Nanobody swaps against a bacterial thioredoxin-like protein

The target is a bacterial thioredoxin-like fold domain-containing protein.

Target sequence: MPRNPQFEGSVHAPEFPRDSVWLNTAKPISIRELEGKIVLLDFWTYCCINCLHVLPELKTLERKYREELVVLGVHSGKFTTEKETASIASAIDRYEIEHPVINDHDFQVWQSCGIRAWPSFTLNNPMGRIVGTHSGEGI

Starting nanobody, numbered sequentially along the chain: QVQLVESGGGLVQPRGSLRLSCAASGFTAYIKSISWYRQAPGKEREMVSTINLIGNRINYSDSVKGRFTISRDNAKNTVYLHMNSLKPEDTAVYYCNAKYRGDSPWGQGTQVTVSS

A model of the two together, with the target as the first chain:
């Protein structure tokens, strides 16, 4: 991702795959619907301890910036059992995740965002442009 | 950041029908459920019907079961309350309420009056 200028973004975020399975939301979410919001994608898998350490920080950010920030979980399952929608739904309940989650079992979102490790995050500006990517804990 | 607007209320004769609408605007993806409540003068607000948007579970209060139907139109971000076989006892201000990100925002209400 371009470093300068950090807030303008250089690449528009791609839309989520049309056939994606969504959890914890009443309907699928499009990148277009998120224009006007800062969007944080959280790439995680529920067996990943470092991914789970991030969840309290996400809750803090979601509460602090509830009108400006949208967090979406991108569950890119590491193991076969983690790719099952029912297993992800159980993890969402166990960890009290309030934001929508997409089941990225085929790693389509992962690859389109250039992700290489768990946890990773992308940040989109209100114009839908990717302005940052970060890997590792500590957001 | 979610607003709810009710519409469709009015004056109707007994055994008549009305359809109430609850239109949601703002970022609606976080809405977990939409409920209809009503409040008659001098009484506490009471639940009428709930639709859970995640699992499509529907509940009705005993007083309206069999007469009222709740439904949704996701494309319009709207939940409907179809009220049939209306009785004078159904006279109230009807409110919609959402479960949203730990909040429970309310609409402004719409008056339903069932008169003889």

All structures and binding effects here are inferred by computation rather than observed.

Round 1. Is it correct to say that the Ala29Ser variant outperforms the starting design in binding the target?

Prediction: Incorrect; it underperforms. In the binder's CDR1, Ala29 rests against target Ile29 and makes a backbone hydrogen bond to target Thr25. The serine variant cannot be placed reliably, but a polar hydroxyl may be unwelcome beside that greasy isoleucine. The starting design remains the current lead.

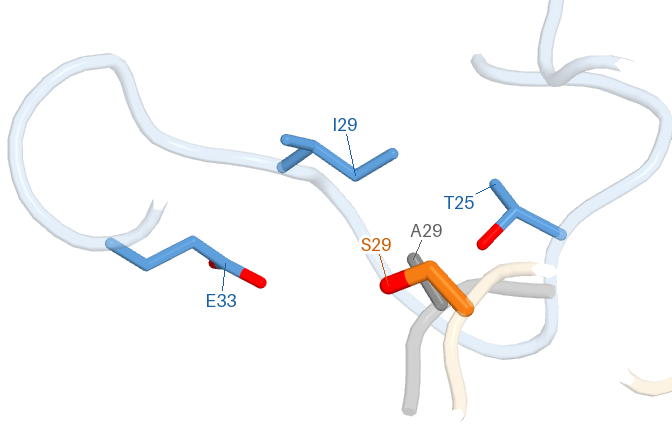
Ala29Ser, with the old side chain in gray, the new one in orange, and target Thr25, Ile29 and Glu33 in blue. Each close-up shows one of several predicted models, with close polar atoms joined by dashes; the text counts only contacts that most of the models share.

Round 2. Could you check whether Arg101Glu gives the target a stronger partner than the current lead?

Prediction: No, a far weaker one. Arg101, in the binder's CDR3, forms a salt bridge with target Glu62 and hydrogen-bonds to the backbone of target Arg66. No dependable complex emerges with glutamate, which would presumably turn that salt bridge into a repulsion. Arginine stays.

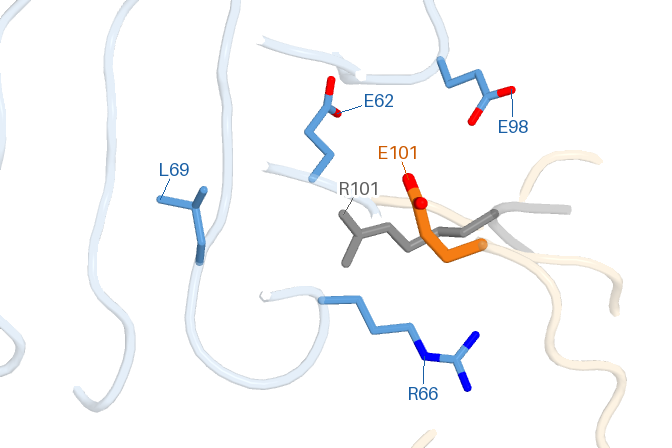
Arg101Glu, with target Glu62, Arg66, Leu69 and Glu98.

Round 3. Is binding impaired by Tyr30Ala?

Prediction: Yes, impaired relative to the current lead. The binder's Tyr30, in CDR1, lies against target Val70, His99 and Pro100 and hydrogen-bonds to the backbone of target Val71. The variant's position is uncertain, but alanine is probably too short to reach these partners. The swap is dropped.

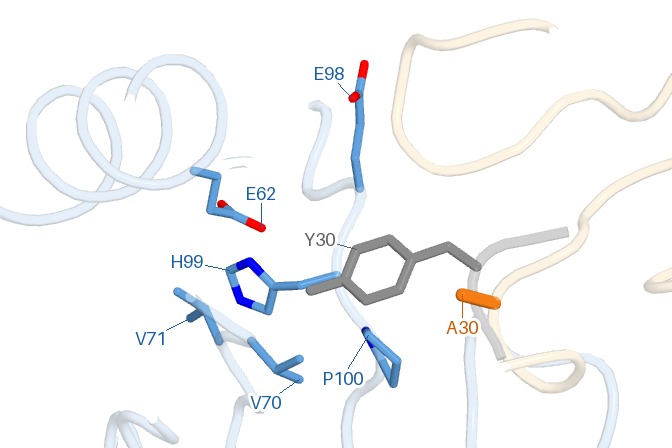
Tyr30Ala, with target residues including Val70, Val71, His99 and Pro100.

Round 4. What do Tyr30Phe and Ile54Leu together do to affinity for the target?

Prediction: They lower it sharply, and the current lead stands. Phenylalanine keeps the ring of binder Tyr30 but lacks its hydroxyl. Leucine shifts the branch point of Ile54, a CDR2 residue that touches target Asn24 and Thr25. With two swaps and no trustworthy model of the complex, neither can be singled out.

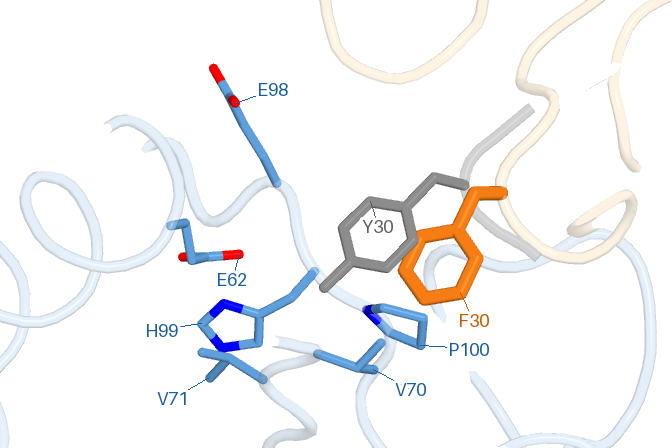
Tyr30Phe, with target residues including Val70, Val71, His99 and Pro100.

Round 5. True or false: relative to the current lead, Ala29Phe with Gly55Asn would favor binding?

Prediction: True. Binder Phe29 keeps alanine's contacts, extends to target Leu34, Val70 and Pro100, and adds a hydrogen bond between its backbone and that of target Ala26. Binder position 55, in CDR2, has no lasting target contact before or after. A ring filling a hydrophobic patch is a plausible explanation, though neither swap is tested alone.

Elsewhere, binder Phe27 trades target Leu34 for Lys37, and binder Arg101 sits near the like charge of target Arg66. The binder's Tyr30 and Lys32 lose their hydrogen bonds to the target backbone at Val71 and Glu98, respectively. Both swaps are carried forward.

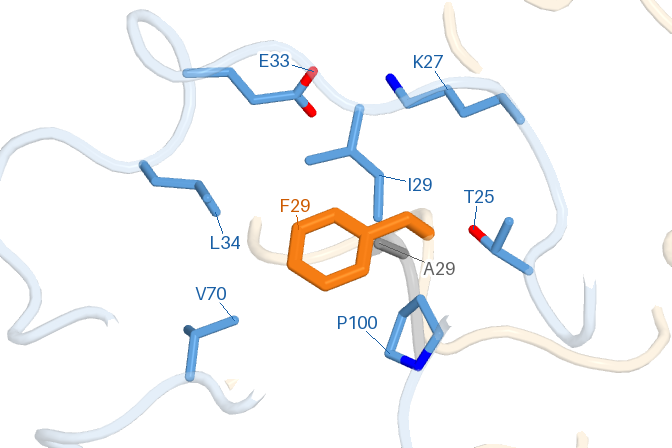
Ala29Phe, with target residues including Thr25, Ile29, Leu34, Val70 and Pro100.

Round 6. Would Leu53Gly hurt the binder's grip on the target?

Prediction: Yes, it would weaken it greatly. Leu53, in the binder's CDR2, leans on target Ala26. Glycine removes that side chain and may also loosen the loop, though the variant has no reliable bound structure to confirm this. The current lead keeps leucine.

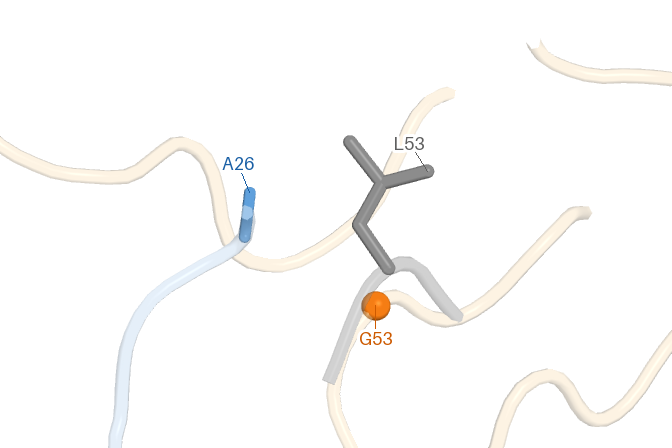
Leu53Gly, with the variant laid onto the earlier design's pose beside target Ala26.

Round 7. Is it correct to say that a variant with Phe27Trp and Ile54Met outperforms the current lead?

Prediction: Incorrect; it underperforms. In CDR1, binder Trp27 retains contact with target Lys37 and Val70 and adds Glu67, Glu68 and Leu69. Binder Met54 touches target Asn24 and Thr25, just as isoleucine does. However, binder Phe29 loses its backbone bond to target Ala26 and its contact with target Pro100. The bulkier tryptophan may displace the loop, but methionine could also contribute. Neither swap is kept.

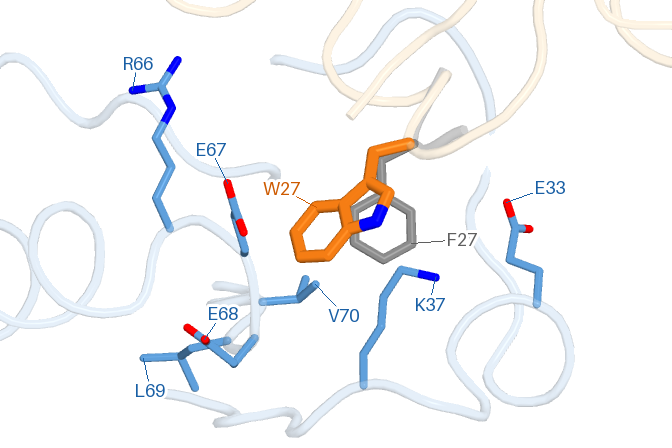
Phe27Trp, with target residues including Lys37, Glu67, Glu68, Leu69 and Val70.

Round 8. Could you check whether Ile31Leu gives the target a stronger partner than the current lead?

Prediction: No, a much weaker one. Binder Ile31 only grazes target Ala26, and the leucine variant cannot be positioned with confidence. So slight a contact does not explain the loss; isoleucine may instead help shape CDR1. It stays.

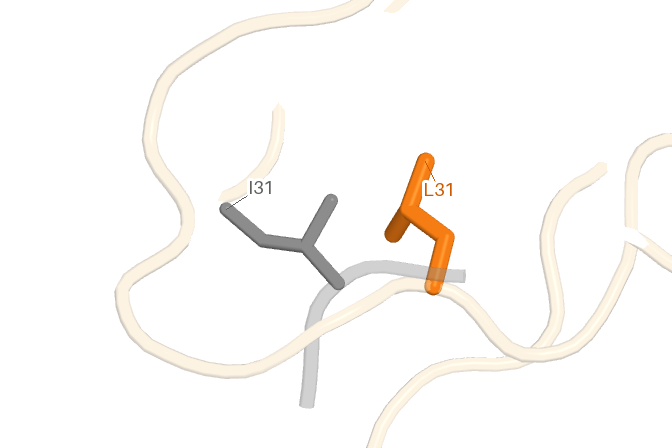
Ile31Leu, with no target residue close enough to draw.

Round 9. Is binding impaired by Phe29Thr together with Tyr30Trp?

Prediction: Yes, severely. Binder Thr29 still touches target Ile29 and gains a hydrogen bond to target Glu33, but gives up both backbone bonds and the contacts with target Leu34, Val70 and Pro100. Binder Trp30 reaches target Ile29, Val70 and Leu72 in addition to Pro100, and binder Phe27 regains target Leu34. Meanwhile, the binder's Leu53 and Arg72 both let go of target Ala26.

The extra packing apparently cannot make up for these losses, even with binder Arg101 clear of the charge on target Arg66. The two swaps' effects cannot be separated, and the current lead stands.

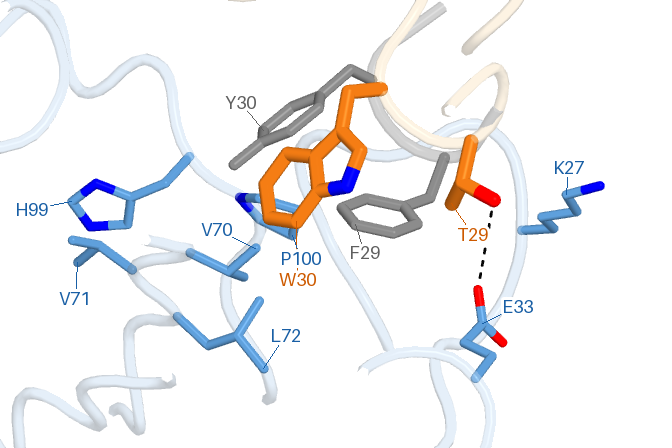
Phe29Thr and Tyr30Trp, with target residues including Glu33, Val70, Leu72 and Pro100.

Round 10. What does Ile54Tyr do to affinity for the target?

Prediction: It raises it above the current lead's. Binder Tyr54 keeps isoleucine's contacts with target Asn24 and Thr25, adds Ala26, and hydrogen-bonds to the Asn24 backbone. A broad ring with a polar tip seems to suit this partly polar loop. Binder Phe29 also picks up target Lys27, while both it and binder Phe27 lose target Val70. The swap joins the current lead.

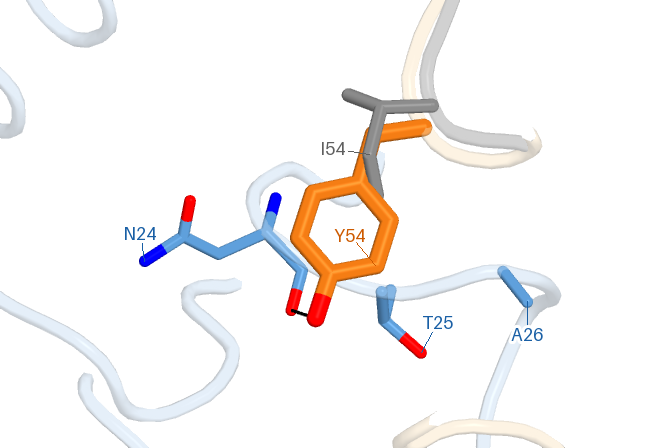
Ile54Tyr, with target Asn24, Thr25 and Ala26.

Round 11. True or false: relative to the current lead, Thr28Tyr would favor binding?

Prediction: True. In CDR1, binder Thr28 hydrogen-bonds to target Lys27, whereas tyrosine lies against both Ala26 and Lys27. Covering their nonpolar parts may be worth more than the lost bond. Binder Phe29 leaves target Lys27, but the binder's framework Asn74 now presses against it. Binder Phe27 recovers target Leu34, and binder Gln1 gains a backbone hydrogen bond to target Glu67. The swap is kept.

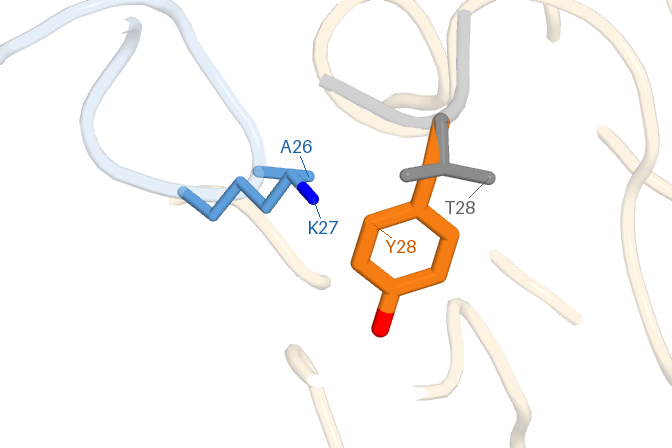
Thr28Tyr, with target Ala26 and Lys27.

Round 12. Would Asn56Asp hurt the binder's grip on the target?

Prediction: No, binding should hold about steady. Neither residue at this CDR2 position makes a persistent target contact, so the added negative charge probably has little to act on. The current lead is unchanged.

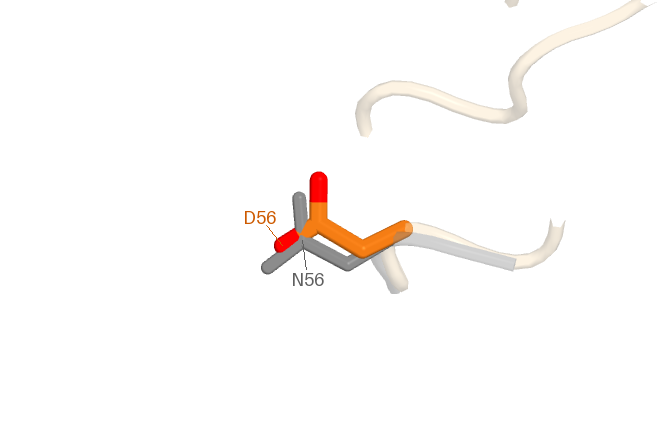
Asn56Asp, with no target residue near enough to show.

Round 13. Is it correct to say that the Ile34Leu variant outperforms the current lead?

Prediction: Incorrect; performance is on par. Binder position 34, in CDR1, has no regular contact with the target in either form, and the nanobody appears to tolerate both hydrophobic shapes. Isoleucine remains.

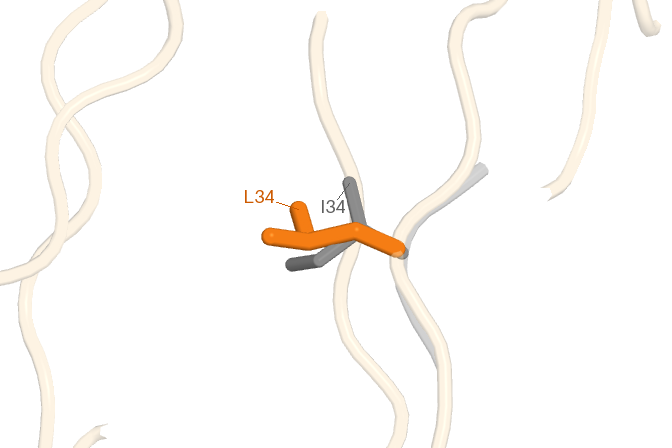
Ile34Leu in the binder, with no target residue within drawing range.

Round 14. Could you check whether Ser33Thr gives the target a stronger partner than the current lead?

Prediction: No, a roughly equivalent one. Threonine adds a methyl group at this CDR1 position but, like serine, finds no consistent partner on the target. The swap is not adopted.

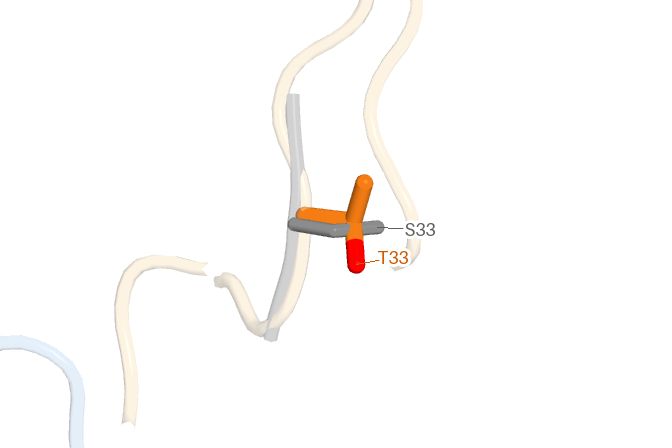
Ser33Thr, with no target residue close enough to appear.

Round 15. Is binding impaired by Ser104Asn?

Prediction: No, it is essentially preserved. One small polar residue replaces another in the binder's CDR3, and neither engages the target steadily. The current lead keeps serine.

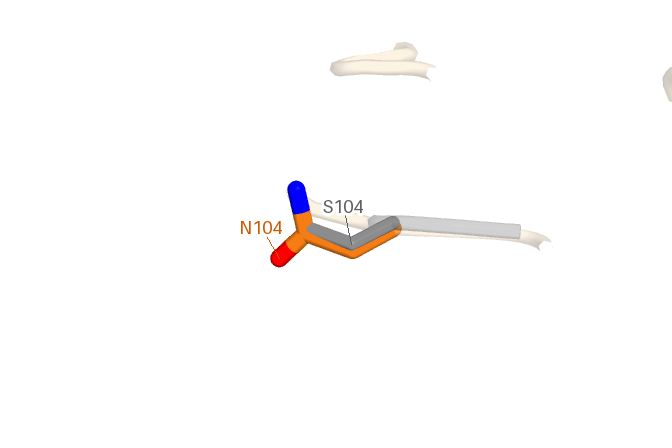
Ser104Asn, with the target too distant to draw.

The best design overall carries Thr28Tyr, Ala29Phe, Ile54Tyr and Gly55Asn. It is predicted to bind far better than the start, with a confidently modelled interface.

Final sequence: QVQLVESGGGLVQPRGSLRLSCAASGFYFYIKSISWYRQAPGKEREMVSTINLYNNRINYSDSVKGRFTISRDNAKNTVYLHMNSLKPEDTAVYYCNAKYRGDSPWGQGTQVTVSS

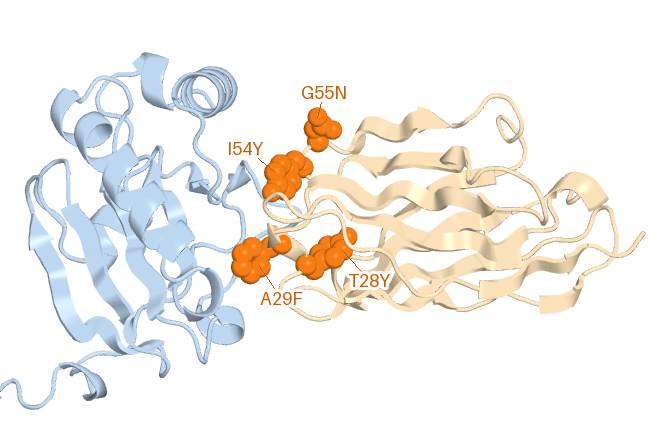
The whole final complex, with the target in pale blue, the binder in pale orange, and side chains that differ from the start as orange spheres.

What does this target want from a binder? The predictions favor aromatic side chains around the target loop from Asn24 to Lys27. Binder Tyr28 and Tyr54 each help as single swaps, although the hydrogen bond first seen for Tyr54 is absent from the final model. Binder Leu53 packs against the same loop, and the framework's Arg72, Asn74 and Asn77 hydrogen-bond to it. Binder Phe29, introduced alongside Asn55, holds that loop through its backbone while resting against target Ile29, Glu33, Leu34 and Pro100.

The predictions also favor keeping the binder's Phe27, Tyr30 and Ile31 in CDR1 and Arg101 in CDR3. In the final model, Arg101 bonds to the backbone of target Arg66, which forms a salt bridge with binder Asp103. Changes to avoid in the binder are small polar residues at 29, trimmed side chains at 30 or 53, leucine at 31 and a negative charge at 101. Tryptophan at 27 or 30 adds contacts but appears only in pairs predicted to bind worse, while conservative swaps at 33, 34, 56 and 104 bring no predicted gain.